# Nanobody design against an anti-anti-sigma factor

The target is an anti-anti-sigma factor from bacteria of the candidate phyla, or possibly one domain of that protein. Its binding site is a helical surface that is rich in acidic side chains and also offers an arginine, a tyrosine and several small or aliphatic residues.

Target sequence: MADTFQVTVRKEPNYAVLYTDGYINNTGGEKIAQECYKMLDEGIKNFILNLAKSPIVNSVGIAVLIELIERVREDGEKVIFCNCTPVISKTFKIMGLTQYAELYNDEKEAVAHIHS

Starting nanobody (VHH): EVQLVESGGGLVQAGDSLRLSCTASGRGSRIRVAAWFRQAPGKEREFVSVIRVLFRSTDYADSVRGRFSISADSAKNTVYLQMNSLKPEDTAVYYCAVDTYLVTTGTRSEEKYKHWGQGTQVTVSS

Co-folded model of the target and the binder:
Amino acid sequence: MADTFQVTVRKEPNYAVLYTDGYINNTGGEKIAQECYKMLDEGIKNFILNLAKSPIVNSVGIAVLIELIERVREDGEKVIFCNCTPVISKTFKIMGLTQYAELYNDEKEAVAHIHS
Amino acid sequence: EVQLVESGGGLVQAGDSLRLSCTASGRGSRIRVAAWFRQAPGKEREFVSVIRVLFRSTDYADSVRGRFSISADSAKNTVYLQMNSLKPEDTAVYYCAVDTYLVTTGTRSEEKYKHWGQGTQVTVSS
């Protein structure tokens, strides 16, 4: 089946924003992680995941995201989220992801946090 | 930084079993992908087996499929290679290689792994 999940990236000097479009399942989570690992090797310190176009997630996708958050934090860097739907936010809280990463209402707030 | 310690090698008879282990330690050492490679005398190093720890998905070289089994114990940060029905052709130095990133393409390729053990000798007499 054709893979419709997409990630686009905006790189800044000290952080990157990843814009996801589609279902964050096993495949979606892995594509997000691959982009972050590539940028981590390039020296990017912080990652903002903008989930405005990803209203659906499953437990395997969340497990991959938690692994990504933990791996980035092992290097002293961080992953934060913005534009999560109410369903996504609730699911992240129930699955414990919010213990690992902060959620912001929008990209502006997430960027402001990175700069503080 | 990441240090790998292999153990479990030795001299055995054809048909015997051995279990190799590989434990990672140090800052940032949590194993996400682990592979075993081996090098027989006079041969190039070859892929044996790989595990992606989160998904417990495994792959094996054809020459060992059905006889060898790879597994992981995340709590001990350790990967195992169970080697059953050993043959003289399995004689080699066995190397553990790990990746601390969850997703690694080309998991059968040596060049994808940043962290390597020093190797443990397995000798199978006929």

Residues are numbered sequentially along each chain, without an antibody scheme. All structures and changes in binding described here are computed predictions, not measurements.

Initially, the nanobody's CDR1 loop faces the target's Glu67, Glu70 and Glu74, while CDR2 rests against Glu67. CDR3 reaches from the target's Glu30 and Gln34, past Tyr37 and Asp41, to Arg71. Each mutant is made from and compared with the current lead, the best design up to that point.

## 1. Positions 28, 103 and 110

Swapping the nanobody's Gly28 to Ser, Val103 to Gln and Glu110 to Pro gives a mutant that ranks better than the start. Gly28, in CDR1, only grazes the target's Glu74, whereas serine brings a hydroxyl and hydrogen-bonds to the Glu74 backbone and to Asp75. In CDR3, Gln103 gives up valine's packing against the target's Glu30 and Gln34, and position 110 makes no lasting contact either way. The new hydrogen bonds are a plausible cause, though no swap is isolated. All three carry forward.

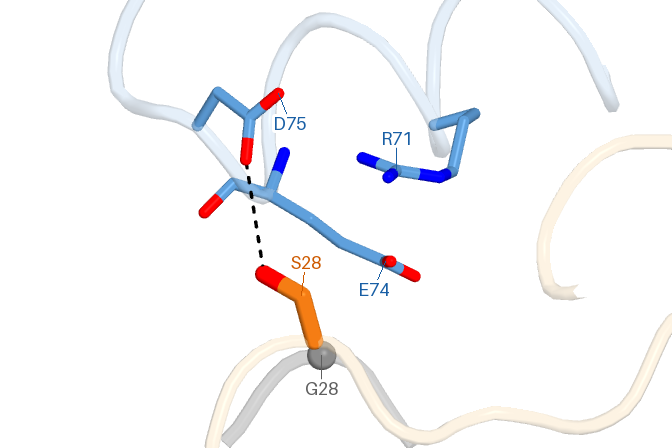
Gly28 to Ser beside the target's Arg71, Glu74 and Asp75, with old side chains in gray, new ones in orange and target residues in blue. Each close-up shows one of several predicted models, with close polar atoms joined by dashes; the description keeps to bonds found in a majority of the models.

## 2. Positions 27 and 102

With Arg27 to Ala in CDR1 and Leu102 to Val in CDR3, the nanobody ranks far worse and has no reliable placement on the target. In the current lead, Arg27 brushes the target's Glu74 and Asp75, and Leu102 hydrogen-bonds through its backbone to the target's Tyr37. Alanine removes a charge near two acids, and valine branches closer to the backbone. Either could be responsible.

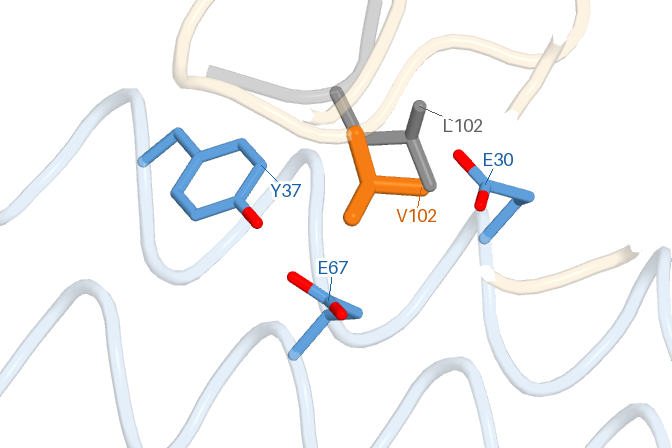
Leu102 to Val near the target's Glu30, Tyr37 and Glu67.

## 3. Positions 32, 52 and 100

The predicted effect of Arg32 to Tyr, Arg52 to Asp and Thr100 to Pro is strongly negative, leaving the binding geometry uncertain. The nanobody's Arg32 (CDR1) forms salt bridges with the target's Glu67 and Glu74, and its Arg52 (CDR2) forms one with Glu30. Thr100 (CDR3) hydrogen-bonds to the target's Arg71 through both backbone and side chain. The mutant removes two positive charges, adds an acid facing an acid and loses the threonine hydroxyl, so there are several possible causes.

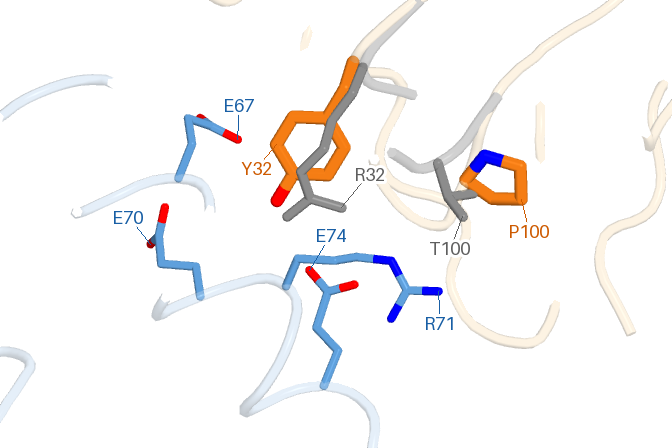
Arg32 to Tyr and Thr100 to Pro, overlaid on the current lead's pose, with the target's Glu67, Glu70, Arg71 and Glu74.

## 4. Position 101

Tyr101 to Phe, alone in CDR3, ranks far worse. The tyrosine lies against the target's Tyr37, Leu40, Asp41 and Arg71 and hydrogen-bonds to Asp41. Phenylalanine keeps the ring and lacks only the hydroxyl, yet no dependable complex emerges. This suggests that the bond to Asp41 helps seat the loop.

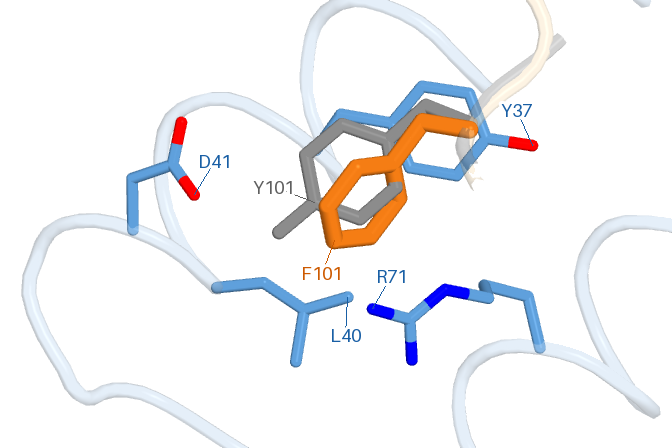
Tyr101 to Phe, superimposed on the current lead's pose, among the target's Tyr37, Leu40, Asp41 and Arg71.

## 5. Positions 32, 101 and 102

Combining Arg32 to Tyr, Tyr101 to Arg and Leu102 to Gly has a large negative predicted effect, with no clear docking position. The nanobody gives up the charge that pairs with the target's Glu67 and Glu74, along with the ring beside the target's Tyr37. Arginine could in principle pair with Asp41, but it is flexible, and a neighboring glycine probably loosens CDR3 further. The individual contributions cannot be separated.

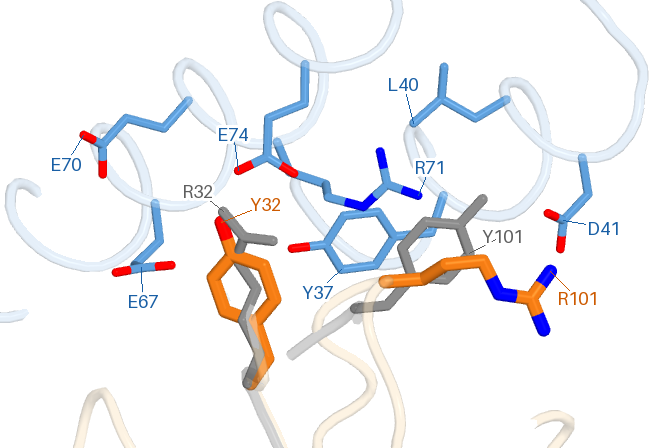
Arg32 to Tyr and Tyr101 to Arg, placed on the current lead's pose, with target residues including Tyr37, Asp41, Glu67 and Glu74.

## 6. Positions 30 and 101

The mutant carrying Arg30 to Thr and Tyr101 to Trp ranks much worse, and its placement is unresolved. In the current lead, Arg30 of CDR1 makes salt bridges with the target's Glu67 and Glu70, which a short, neutral threonine cannot replace. Tryptophan is aromatic but bulkier than tyrosine, and its hydrogen-bond donor sits elsewhere, so it may miss the target's Asp41. Either swap could explain the drop.

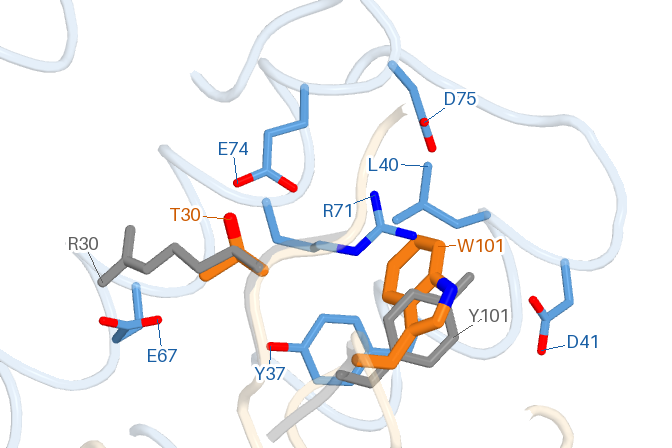
Tyr101 to Trp and Arg30 to Thr, overlaid on the current lead's pose, with target residues including Tyr37, Asp41, Glu67 and Arg71.

## 7. Positions 28, 54 and 104

Ser28 to Arg, Leu54 to Asp and Thr104 to Ile together rank far worse, without a trustworthy complex. The nanobody's Ser28 bonds to the target's Glu74 and Asp75 at a range that may not suit a long arginine. Leu54 (CDR2) rests on the target's Glu67, where aspartate would meet a like charge. Thr104 (CDR3) sits against the target's Glu30, to which isoleucine offers no polar group. Any of these may contribute.

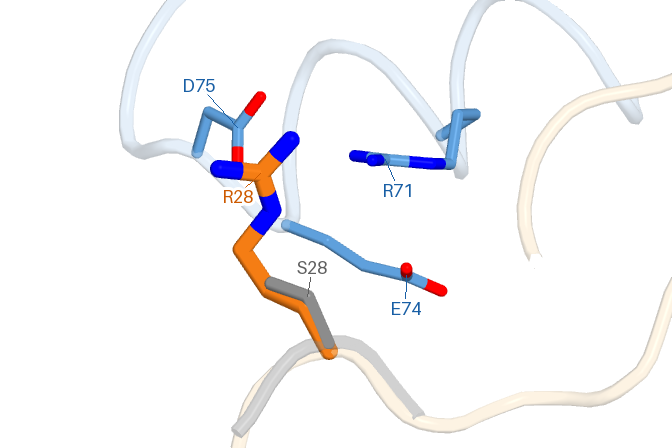
Ser28 to Arg, set on the current lead's pose, near the target's Arg71, Glu74 and Asp75.

## 8. Position 112

After Lys112 to Arg in CDR3, the ranking is essentially unchanged. Neither side chain stays in contact with the target, and both are positively charged, which fits a neutral result. The current lead keeps its lysine.

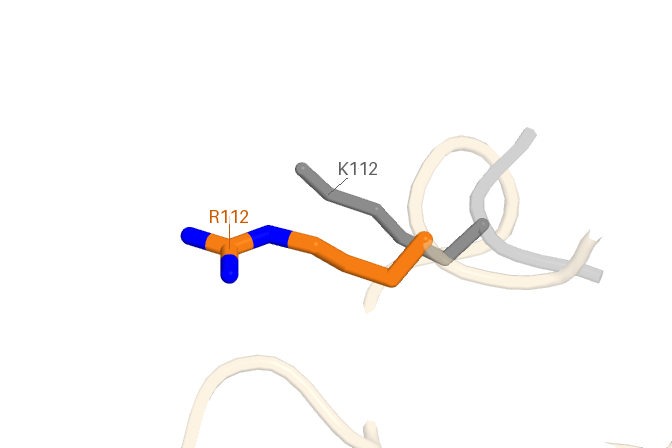
Lys112 to Arg, with no target residue near enough to be drawn.

## 9. Position 52

The predicted effect of Arg52 to Gln in CDR2 is positive. Arginine's salt bridge with the target's Glu30 disappears, and glutamine makes no persistent contact in its place. Elsewhere, the nanobody's Gln103 now packs against the target's Tyr37. Releasing the bridge may let CDR3 settle differently, although the contacts do not fully explain the gain. A salt bridge need not be an asset, since burying charges has its own cost. Gln52 joins the current lead.

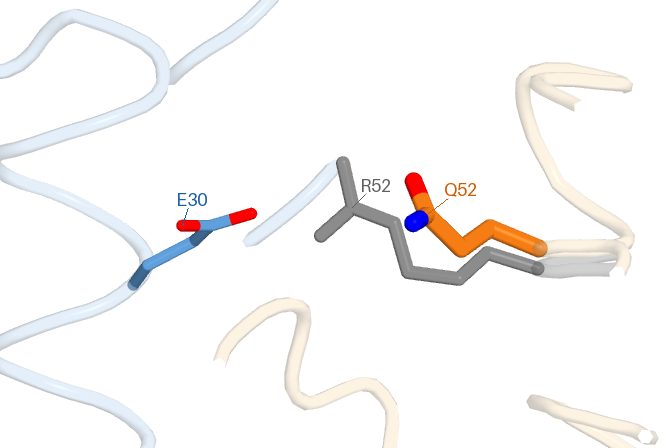
Arg52 to Gln beside the target's Glu30.

## 10. Position 32

On its own, Arg32 to Tyr ranks far worse and leaves the nanobody without a well-defined position. Arginine bridges the target's Glu67 and Glu74 while lying against Arg71, despite their shared positive charge. Tyrosine can pack and donate a hydrogen bond but cannot form salt bridges, which is the likely problem. This swap could by itself account for mutants 3 and 5, so they say little about their other swaps.

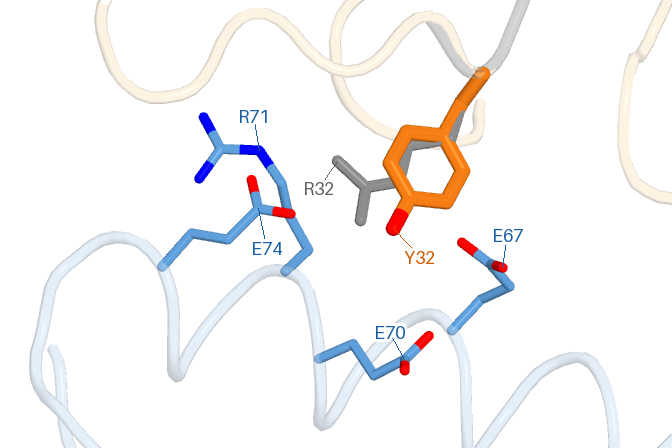
Arg32 to Tyr, superimposed on the current lead's pose, with the target's Glu67, Glu70, Arg71 and Glu74.

## 11. Position 101

For Tyr101 to Asn, the predicted effect is sharply negative, and no convincing binding mode remains. Asparagine can hydrogen-bond, but it is probably too short to reach the target's Asp41 or cover Tyr37, Leu40 and Arg71. Taken with the phenylalanine mutant, this suggests that the position needs both a ring and a polar tip.

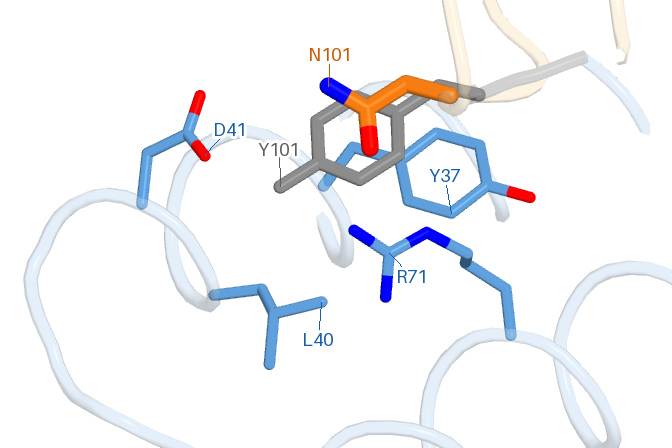
Tyr101 to Asn, overlaid on the current lead's pose, among the target's Tyr37, Leu40, Asp41 and Arg71.

## 12. Positions 101 and 105

Pairing Tyr101 to Met with Thr105 to Asn, both in CDR3, yields a mutant that ranks much worse and cannot be placed reliably. Methionine offers hydrophobic bulk but no donor for the target's Asp41. Thr105 only skims the target's Gln34, so losing the tyrosine is the likelier cause, though the swaps are not separated here.

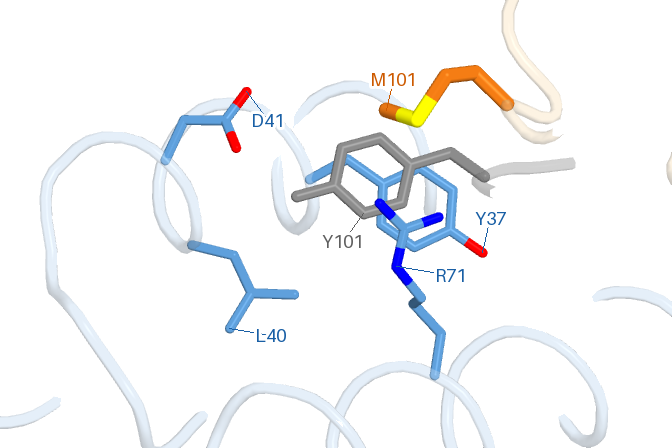
Tyr101 to Met with the target's Tyr37, Leu40, Asp41 and Arg71.

## 13. Position 32

Arg32 to Phe has a strongly negative predicted effect, with the arrangement of the complex left in doubt. A nonpolar ring cannot replace the salt bridges to the target's Glu67 and Glu74. As with tyrosine, relieving the like-charge encounter with the target's Arg71 apparently does not make up for losing them.

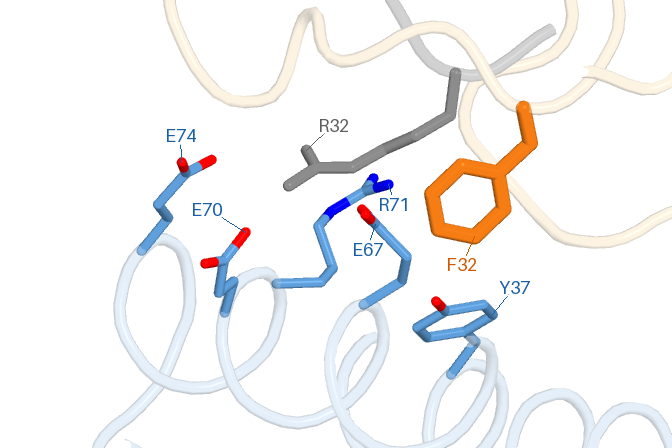
Arg32 to Phe near the target's Tyr37, Glu67, Glu70, Arg71 and Glu74.

## 14. Positions 102 and 105

With Leu102 to Phe and Thr105 to Glu in CDR3, the mutant ranks better. In the current lead, leucine packs against the target's Glu67. Phenylalanine instead lies against Glu30 and Val64, and its backbone hydrogen-bonds to Gln34. Glu105 loses threonine's faint contact with the target's Gln34.

Other nanobody residues adjust: Arg32 gains packing against Glu67, Leu54 trades Ala63 for Val64, and Gln103 leaves the target's Tyr37. The larger ring may fill the space beside Val64 more fully, but neither swap is tested alone. Both carry forward.

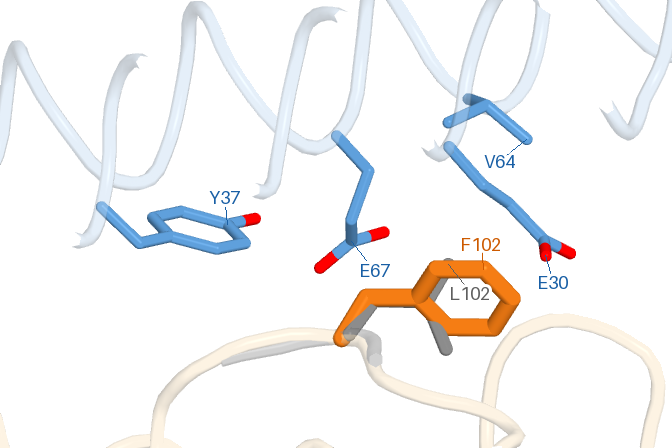
Leu102 to Phe among the target's Glu30, Tyr37, Val64 and Glu67.

## 15. Positions 32, 101 and 102

Arg32 to Ser, Tyr101 to Gln and Phe102 to Ile produce a large negative predicted effect and no credible docking. Serine cannot form salt bridges with the target's Glu67 and Glu74, glutamine lacks the ring that covers Tyr37 and Leu40, and isoleucine offers less surface to Glu30 and Val64. Because the nanobody's positions 32 and 101 are already sensitive, little can be concluded about isoleucine.

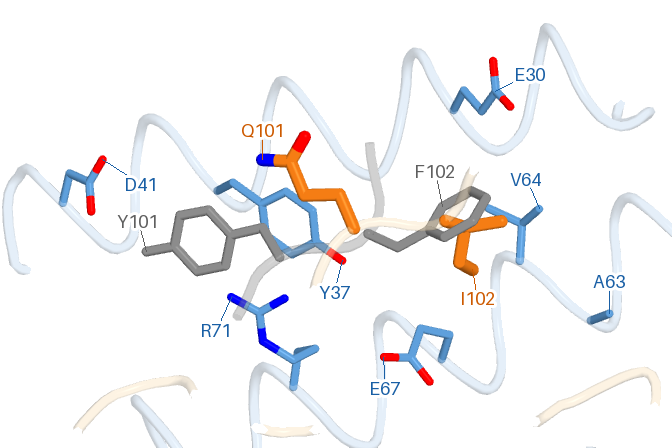
Phe102 to Ile and Tyr101 to Gln, with target residues including Glu30, Tyr37, Asp41 and Val64.

## 16. Positions 28, 100 and 114

The mutant with Ser28 to Arg, Thr100 to Asp and Lys114 to Ala ranks far worse, and its orientation on the target is uncertain. Arg28 would face the target's Glu74 and Asp75, and Asp100 would face Arg71. These charges look complementary, but they may not reproduce the hydrogen-bond geometry of serine and threonine. Alanine also removes the salt bridge from Lys114, in CDR3, to the target's Asp41. No single swap can be blamed.

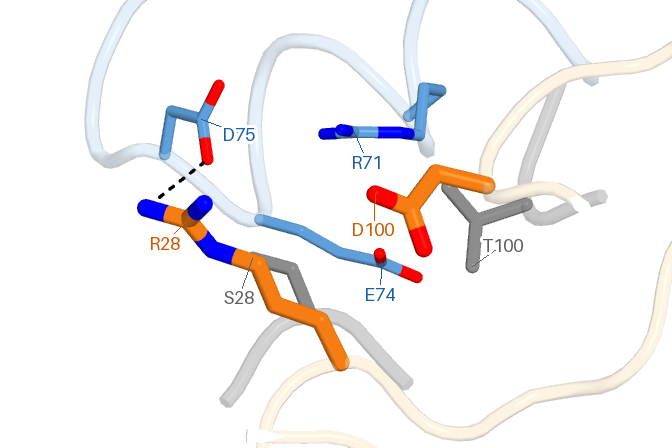
Ser28 to Arg and Thr100 to Asp beside the target's Arg71, Glu74 and Asp75.

## 17. Positions 55 and 101

The predicted effect of Phe55 to Asp with Tyr101 to His is heavily negative, with no dependable fit to the target. Phe55, in CDR2, covers the target's Val60, Ala63 and Val64, a nonpolar patch poorly suited to aspartate. Histidine has a ring and can donate a hydrogen bond, but it is shorter than tyrosine and may not reach the target's Asp41. Both swaps are plausible causes.

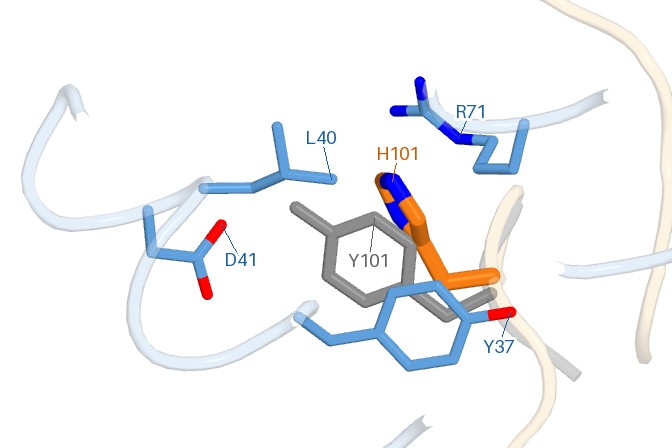
Tyr101 to His, placed on the current lead's pose, among the target's Tyr37, Leu40, Asp41 and Arg71.

## What the predictions favor

Mutant 14 is the best design overall. It ranks far better than the start and has a confidently predicted interface. It carries Gly28 to Ser, Arg52 to Gln, Leu102 to Phe, Val103 to Gln, Thr105 to Glu and Glu110 to Pro.

Final sequence: EVQLVESGGGLVQAGDSLRLSCTASGRSSRIRVAAWFRQAPGKEREFVSVIQVLFRSTDYADSVRGRFSISADSAKNTVYLQMNSLKPEDTAVYYCAVDTYFQTEGTRSPEKYKHWGQGTQVTVSS

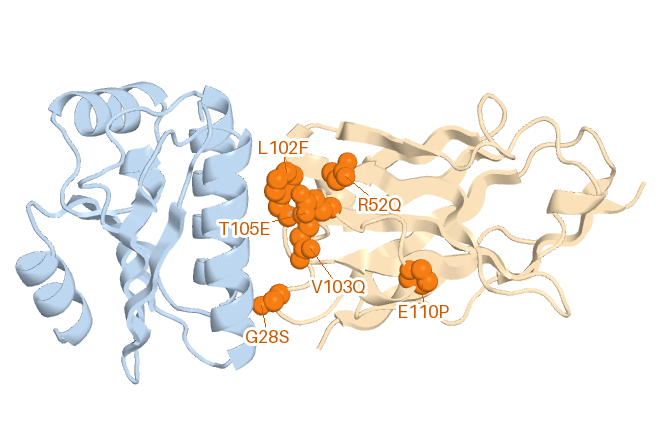
The final complex, with the target in pale blue, the nanobody in pale orange and side chains that differ from the start as orange spheres.

The predictions most clearly favor two nanobody residues. Arg32 supplies a long, positive side chain between the target's Glu67 and Glu74. Tyr101 supplies a ring against Tyr37, Leu40 and Arg71, and a hydrogen bond to Asp41. Every mutant that replaces either ranks far worse, including single swaps at both positions.

Support for the other positions comes from contacts and combined swaps, so it is less direct. The nanobody's Leu54, Phe55 and Phe102 provide hydrophobic cover around the target's Val60, Ala63 and Val64. Its small hydroxyl-bearing Ser28, Thr100 and Thr104 bond to Glu74 and Asp75, to Arg71, and to Glu30, respectively. Its Arg30 and Lys114 pair with Glu70 and Asp41.

The predictions argue against uncharged rings at nanobody position 32, against even conservative swaps of Tyr101 and, more tentatively, against acids at 54 and 55. They do not reward charge pairing everywhere: at position 52, neutral glutamine ranks better than an arginine that bridges to the target's Glu30.